Substitutions in a minibinder against a UspA domain-containing protein

The target is a UspA domain-containing protein from Actinomycetes.

Target sequence: MSVAVVHNSSDEGRKALGSALQQARATGTDLVVLHAYSGSPDPSSEAKEADAVEESIRASLSALGESEATWTLAAAQPDPDATTTLLALIEKSGAELLVVGSRHRSAVGKFLMGQSIQRLLLETPVPVLLVKS

Starting minibinder: MTEKQAYRKFIRIFRRFSSDENIDPADIVVESIFIEEGDEPYVLVDHEYDGGSHVFVWKEPAPHQ

Backbone model:
Amino acid sequence: MSVAVVHNSSDEGRKALGSALQQARATGTDLVVLHAYSGSPDPSSEAKEADAVEESIRASLSALGESEATWTLAAAQPDPDATTTLLALIEKSGAELLVVGSRHRSAVGKFLMGQSIQRLLLETPVPVLLVKS
Amino acid sequence: MTEKQAYRKFIRIFRRFSSDENIDPADIVVESIFIEEGDEPYVLVDHEYDGGSHVFVWKEPAPHQ
């Protein structure tokens, strides 16, 4: 049982991480950070990307004053694409809530979502919390 | 589904991911509710709580409790 958040090094990604942490604490559940790698076939590039992602998460938590927070990283190469891989990671994590950062400022129905976010929202079997920047 | 039904479901979902004994619905400012009723129905609720602005999205059909 967990709260999942999609990793993003942007401002909205940092806010999403903070919100996901608050939700996980409120429900007494684990925090899982999800990442779809860039798709490089080189194993050393994946290891470097994993290190960079973990460093980015730690930096974001430090900036939020949450350096002591408990979290795990669930990451995989795209197969066949980032969205499909994120959906598989969500299922594997057993998450009850998905948190995603978004640059959208208001809910106006079908104008709100980019195609990749829309696909993620409509195919994910759990509620999604979009955190605006 | 009506806006009233969507609002009630939003509150249930919100409370599930917050300690609902500590949440007064009056403290949640709902900016808009969008209900899509096509082949892949879903609800979007744009809201503010505790200084944060967010959107909850979930698919219809009926939620599990």

All structures and outcomes described here are computed predictions, and none has been measured in the laboratory.

Each mutant is compared with the reference, the best design so far, which is initially the starting sequence. The first has tyrosine in place of His54, a residue on the binder's third strand that lies against the target's Leu129 and Val131. It is predicted to bind much more weakly. No reliable model of the complex emerges, so it is only an inference that the larger ring fits poorly among its present neighbours.

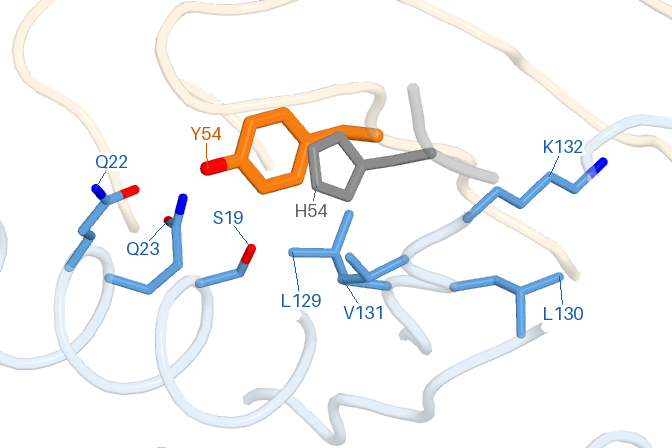
Tyrosine in place of His54, with the old side chain gray, the new one orange, and target residues including Leu129 and Val131 blue. Each close-up shows one of several predicted models, with close polar atoms joined by dashes; a bond that most other predictions lack is treated as absent in the text.

On the binder's second strand, Asp46 forms a salt bridge with the target's Lys132. With tryptophan in place of Asp46, the modelled interaction gets weaker. The binder's position becomes uncertain, plausibly because a bulky, neutral ring cannot pair with lysine as a carboxylate does.

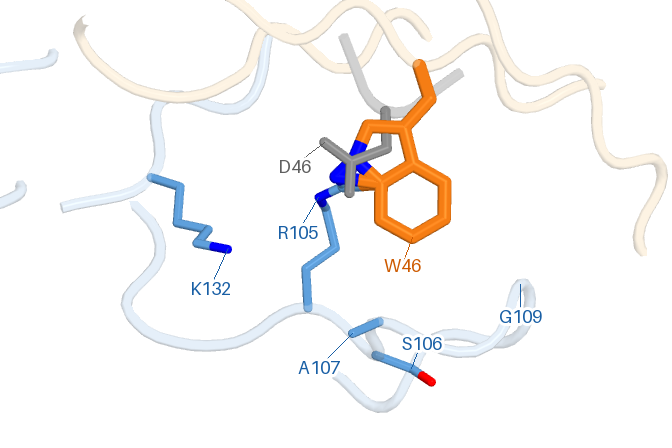
Tryptophan in place of Asp46, near the target's Arg105, Ala107 and Lys132.

The next mutant combines tyrosine in place of Phe17 on the first helix, tyrosine in place of Phe34 on the first strand, and arginine in place of Lys59 on the third. Phe17 touches the target's Thr27, Glu96 and Leu97, Phe34 rests on its Gly109, and Lys59 lies against its Leu122 and hydrogen bonds to that residue's backbone. The combination scores about level with the reference and is not kept. Tyr17 gains a hydrogen bond to the Glu96 backbone but loses Thr27, while Tyr34 and Arg59 repeat the old contacts. These conservative substitutions appear to preserve most of the original chemistry.

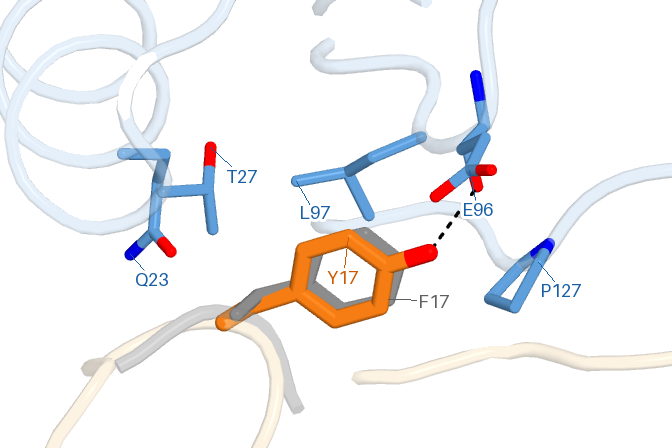
Tyrosine in place of Phe17, with the target's Thr27, Glu96 and Leu97.

Histidine in place of Phe17 alters only the helix residue that meets the target's Thr27, Glu96 and Leu97. This substitution is predicted to destabilize the complex. The model gives no dependable contacts, but the smaller, more polar imidazole is probably a poorer partner for leucine than a phenyl ring.

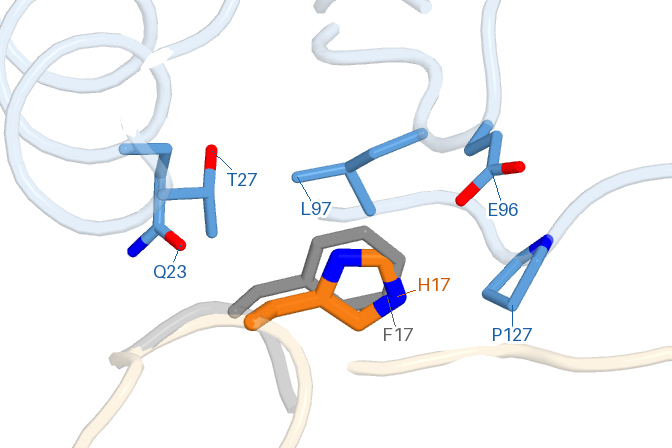
Histidine in place of Phe17, with the target's Thr27, Glu96 and Leu97.

Another mutant has tyrosine in place of Asp46, glutamine in place of His54 and tyrosine in place of Val57. Asp46 pairs with the target's Lys132, and His54 touches its Leu129 and Val131. Val57, on the third strand, contacts the target's Leu121 and shares a backbone hydrogen bond with its Val128. Predicted binding is far weaker, and no clear binding arrangement remains. Loss of the salt bridge may contribute, although the three effects cannot be separated.

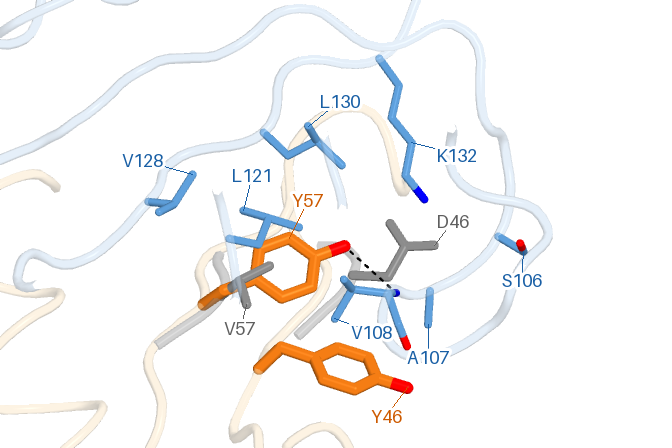
Tyrosine in place of both Val57 and Asp46, with target residues including Leu121, Val128 and Lys132.

Isoleucine in place of Phe17 comes next, together with methionine in place of both Phe34 and Val55. The two phenylalanines meet the target around Leu97 and Gly109, respectively. Val55, on the third strand, hydrogen bonds through its backbone to the target's Leu130 and touches both Leu130 and Lys132. This mutant scores far below the reference and cannot be placed on the target with confidence. Removing two aromatic rings may cost packing, but no single substitution can be blamed.

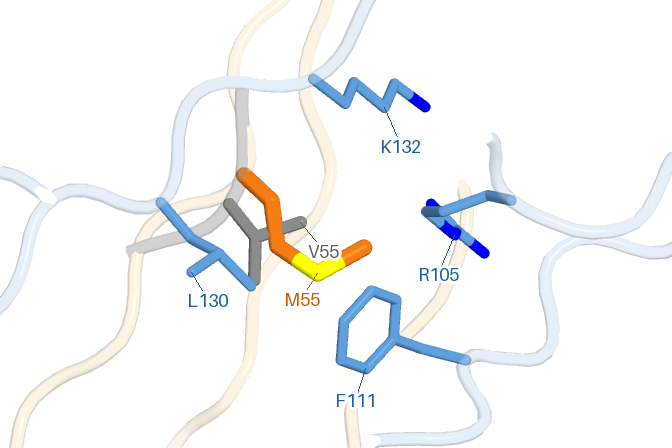
Methionine in place of Val55, near the target's Phe111, Leu130 and Lys132.

Glutamine in place of Val57 changes the side chain beside the target's Leu121. The substitution is predicted to be damaging. The bound geometry is unresolved, though a likely explanation is that a polar amide gives up water on approaching this hydrophobic patch and gets little in return.

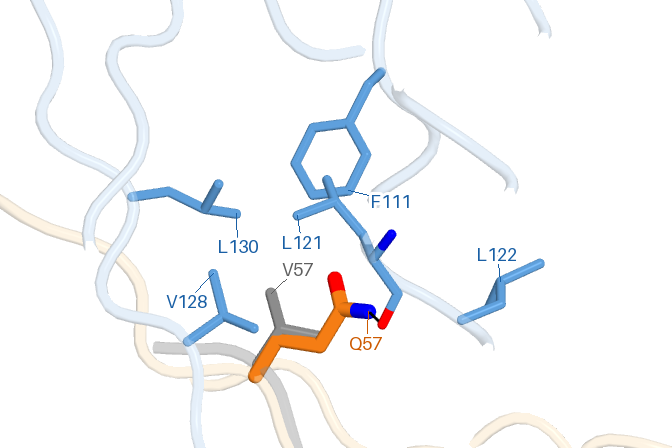
Glutamine in place of Val57, among the target's Leu121, Leu122, Val128 and Leu130.

At the same position, facing the target's Leu121, the next mutant has phenylalanine in place of Val57. It is predicted to bind more tightly and becomes the reference. The ring reaches the target's Leu121, Leu122 and Val128, and the backbone hydrogen bond to Val128 persists. Elsewhere, the binder's Lys59 gains a hydrogen bond to the backbone of target Thr124, while its Ile13 loses contact with target Pro127. Fuller coverage of the hydrophobic patch by a wholly nonpolar side chain probably accounts for the gain.

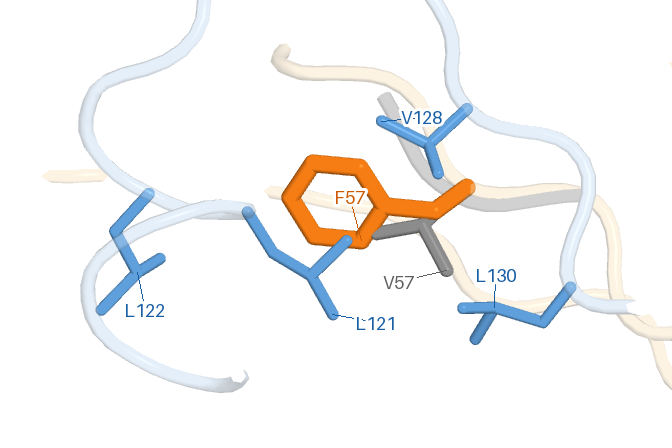
Phenylalanine in place of Val57, among the target's Leu121, Leu122, Val128 and Leu130.

With Phe57 carried forward, histidine in place of Asp46 replaces the salt bridge partner of the target's Lys132. The modelled interaction gets much weaker. His46 sits against the target's Ala107 and hydrogen bonds to its backbone, but the salt bridge is gone. The new contacts seem to be poor compensation for the lost charge pair.

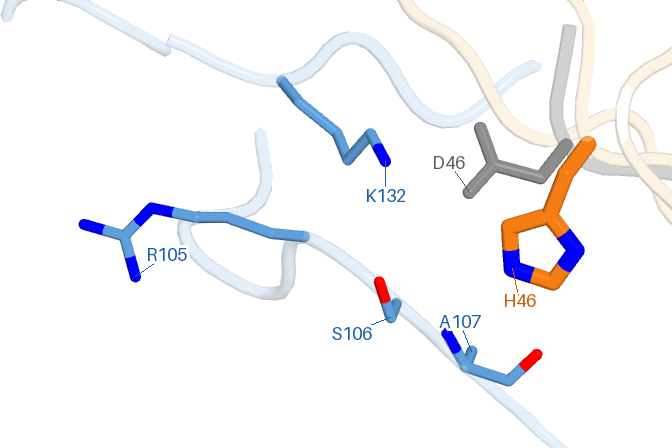
Histidine in place of Asp46, near the target's Ala107 and Lys132.

Isoleucine in place of Asp46 puts a branched hydrocarbon opposite the same target lysine. This is predicted to destabilize the complex greatly, and the binder finds no well-defined position. Aromatic, polar and aliphatic replacements have now all scored below aspartate, which suggests that its negative charge matters.

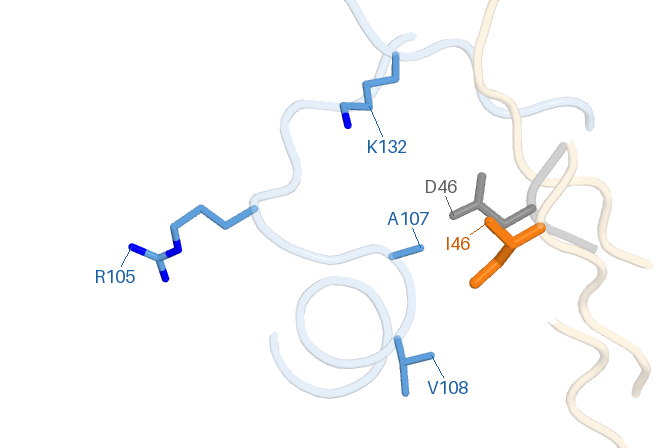
Isoleucine in place of Asp46, near the target's Ala107, Val108 and Lys132.

In the current reference, the binder's Val55 touches the target's Leu130 and pairs with its backbone. Alanine in place of Val55 is predicted to be advantageous, and it joins Phe57 in the reference. Ala55 keeps both interactions, so the contacts do not explain the gain. One possibility is that a lone methyl group lets the paired strands settle together more easily.

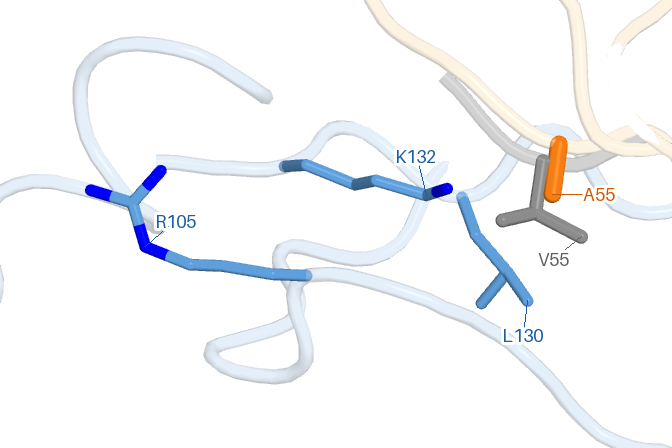
Alanine in place of Val55, with the target's Arg105, Leu130 and Lys132.

The following mutant has tyrosine in place of Phe34, tyrosine in place of His54 and leucine in place of Phe56. At this stage Phe34 has no consistent target contact. On the third strand, His54 touches the target's Leu129 and Val131, and Phe56 also meets Leu129. The mutant scores above the reference, and all three substitutions are carried forward. Each new residue keeps its predecessor's contact pattern, while the binder's Ile13 regains target Pro127 and its Ser53 now rests against target Lys132.

Tyrosine at position 54 is predicted to be very damaging alone in the starting design, so context appears to matter. Positions 54 and 56 lie on the same face of the strand, and the smaller leucine may make room for the tyrosine. Tyr34 or the earlier substitutions at 55 and 57 could also contribute.

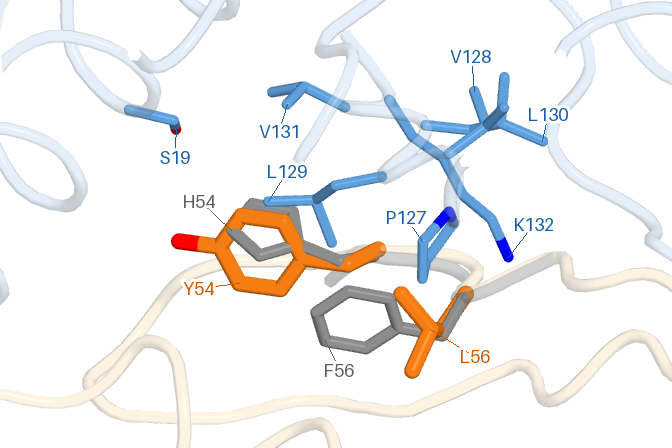
Tyrosine in place of His54 and leucine in place of Phe56, with target residues including Leu129 and Val131.

Ser53, on the binder's third strand, lies against the target's Lys132 and shares a backbone hydrogen bond with it. Threonine in place of Ser53 is predicted to be tolerated, with no clear gain, and the reference keeps serine. Thr53 makes the same contacts, consistent with a hydrogen bond that does not involve the side chain.

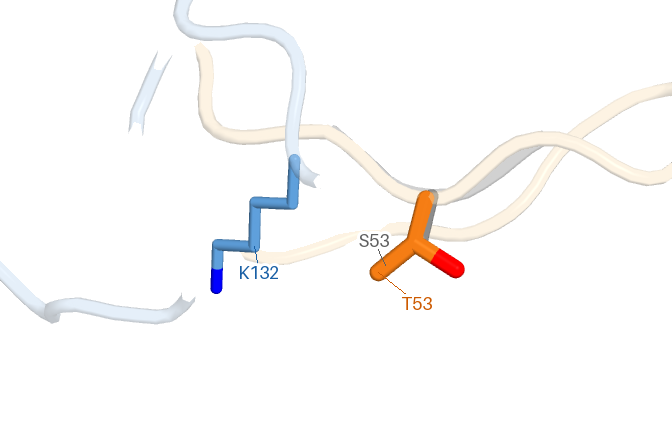
Threonine in place of Ser53, beside the target's Lys132.

Glycine in place of Ser19 removes the side chain from a binder loop residue that contacts the target's Ala26. The substitution is predicted to stabilize the complex, and this mutant becomes the reference. Gly19 only grazes the target's Ala26 and Thr27, so added packing is an unlikely cause. Glycine may instead allow a backbone turn that is less comfortable for other residues.

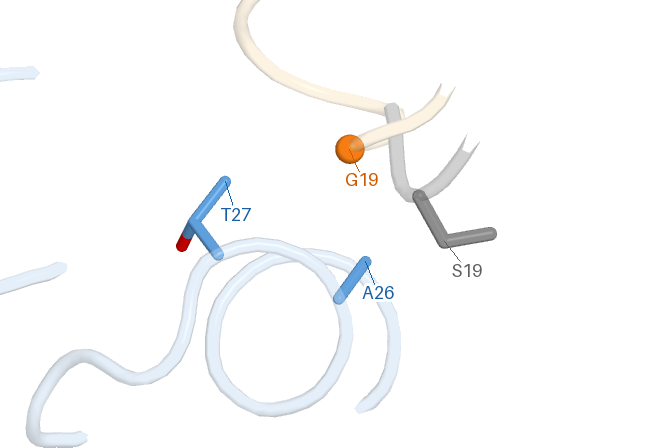
Glycine in place of the binder's Ser19, near the target's Ala26 and Thr27.

Leucine in place of Phe17 is then combined with valine in place of both Gly19 and Lys59. In the reference, Phe17 touches the target's Glu96 and Leu97, Gly19 brushes its Ala26 and Thr27, and Lys59 hydrogen bonds to its backbone at Leu122 and Thr124. The mutant is predicted to bind far more weakly and yields no trustworthy bound structure. Loss of the aromatic ring, the loop's freedom or the lysine's amino group could each play a part.

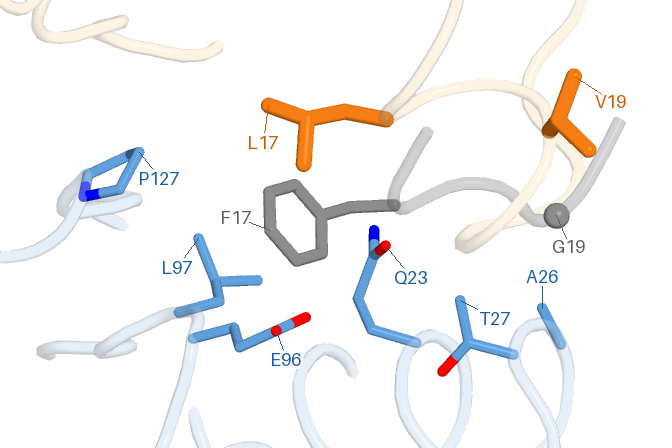
Leucine in place of Phe17 and valine in place of Gly19, overlaid on the reference's pose near the target's Ala26, Thr27, Glu96 and Leu97.

Phenylalanine in place of Lys59 changes just the residue that bonds to the target's backbone at Leu122 and Thr124. The mutant scores below the reference. Phe59 makes neither hydrogen bond and has only glancing contact with Leu122. The binder's Asp46 also loses a hydrogen bond that it makes in the reference to the backbone of target Ala107. Backbone carbonyls at the end of a target helix probably suit a flexible hydrogen bond donor better than a nonpolar ring.

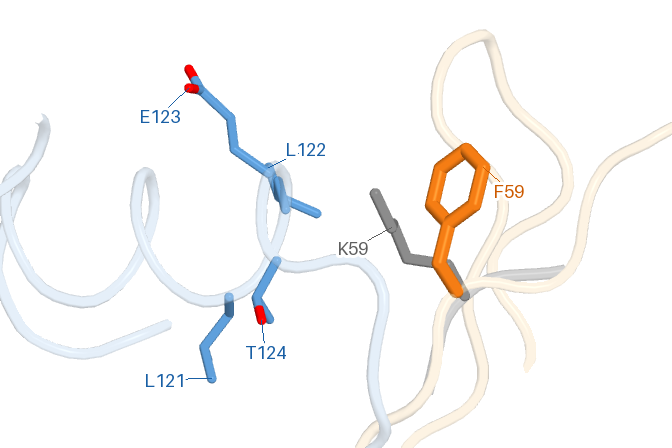
Phenylalanine in place of Lys59, with the target's Leu122, Glu123 and Thr124.

Aspartate in place of Glu37 shortens a binder loop residue that has no lasting contact with the target. The modelled interaction is essentially unchanged, and the substitution is not kept. Asp37 also makes no regular contact, so retaining the charge away from the interface presumably alters little.

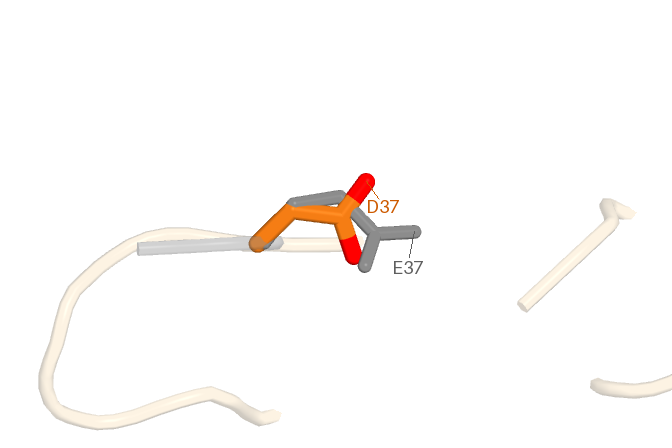
Aspartate in place of Glu37, with no target residue close enough to be drawn.

The best design overall is the reference carrying Gly19, Tyr34, Tyr54, Ala55, Leu56 and Phe57. It is predicted to bind much more tightly than the starting design, and its interface is modelled with confidence.

Final minibinder: MTEKQAYRKFIRIFRRFSGDENIDPADIVVESIYIEEGDEPYVLVDHEYDGGSYALFWKEPAPHQ

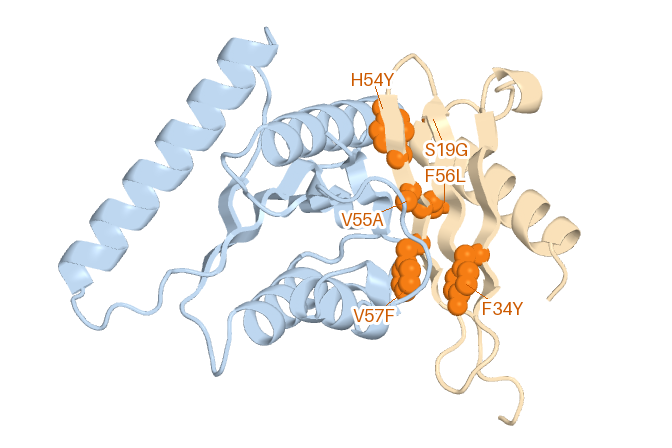
The final complex, with the target pale blue, the binder pale orange and the side chains that differ from the start as orange spheres.

For this target, the predictions favor a binder strand whose backbone pairs with the target's Val128, Leu130 and Lys132, here through positions 57, 55 and 53. Along that strand they favor a large nonpolar ring at 57, facing the target's Leu121 and Leu122, a small side chain at 55, and either serine or threonine at 53. The binder's Tyr54 and Leu56 cover the target's Leu129, but their predicted benefit is seen only as a set with Tyr34, which touches target Gly109 in the final model.

Around the strand, the models prefer aspartate at binder position 46 for the target's Lys132, phenylalanine or possibly tyrosine at 17 for its Leu97, and glycine at 19 beside its Ala26. Position 59 suits a long donor such as lysine, or possibly arginine. The binder's Arg16 pairs with target Glu96, and its Ile13, Tyr42, Leu44 and Trp58 add packing, although no mutant tests them. The predictions argue against removing the charge at 46, placing glutamine at 57 or histidine at 17, making 59 nonpolar, or assuming that tyrosine at 54 suits every background.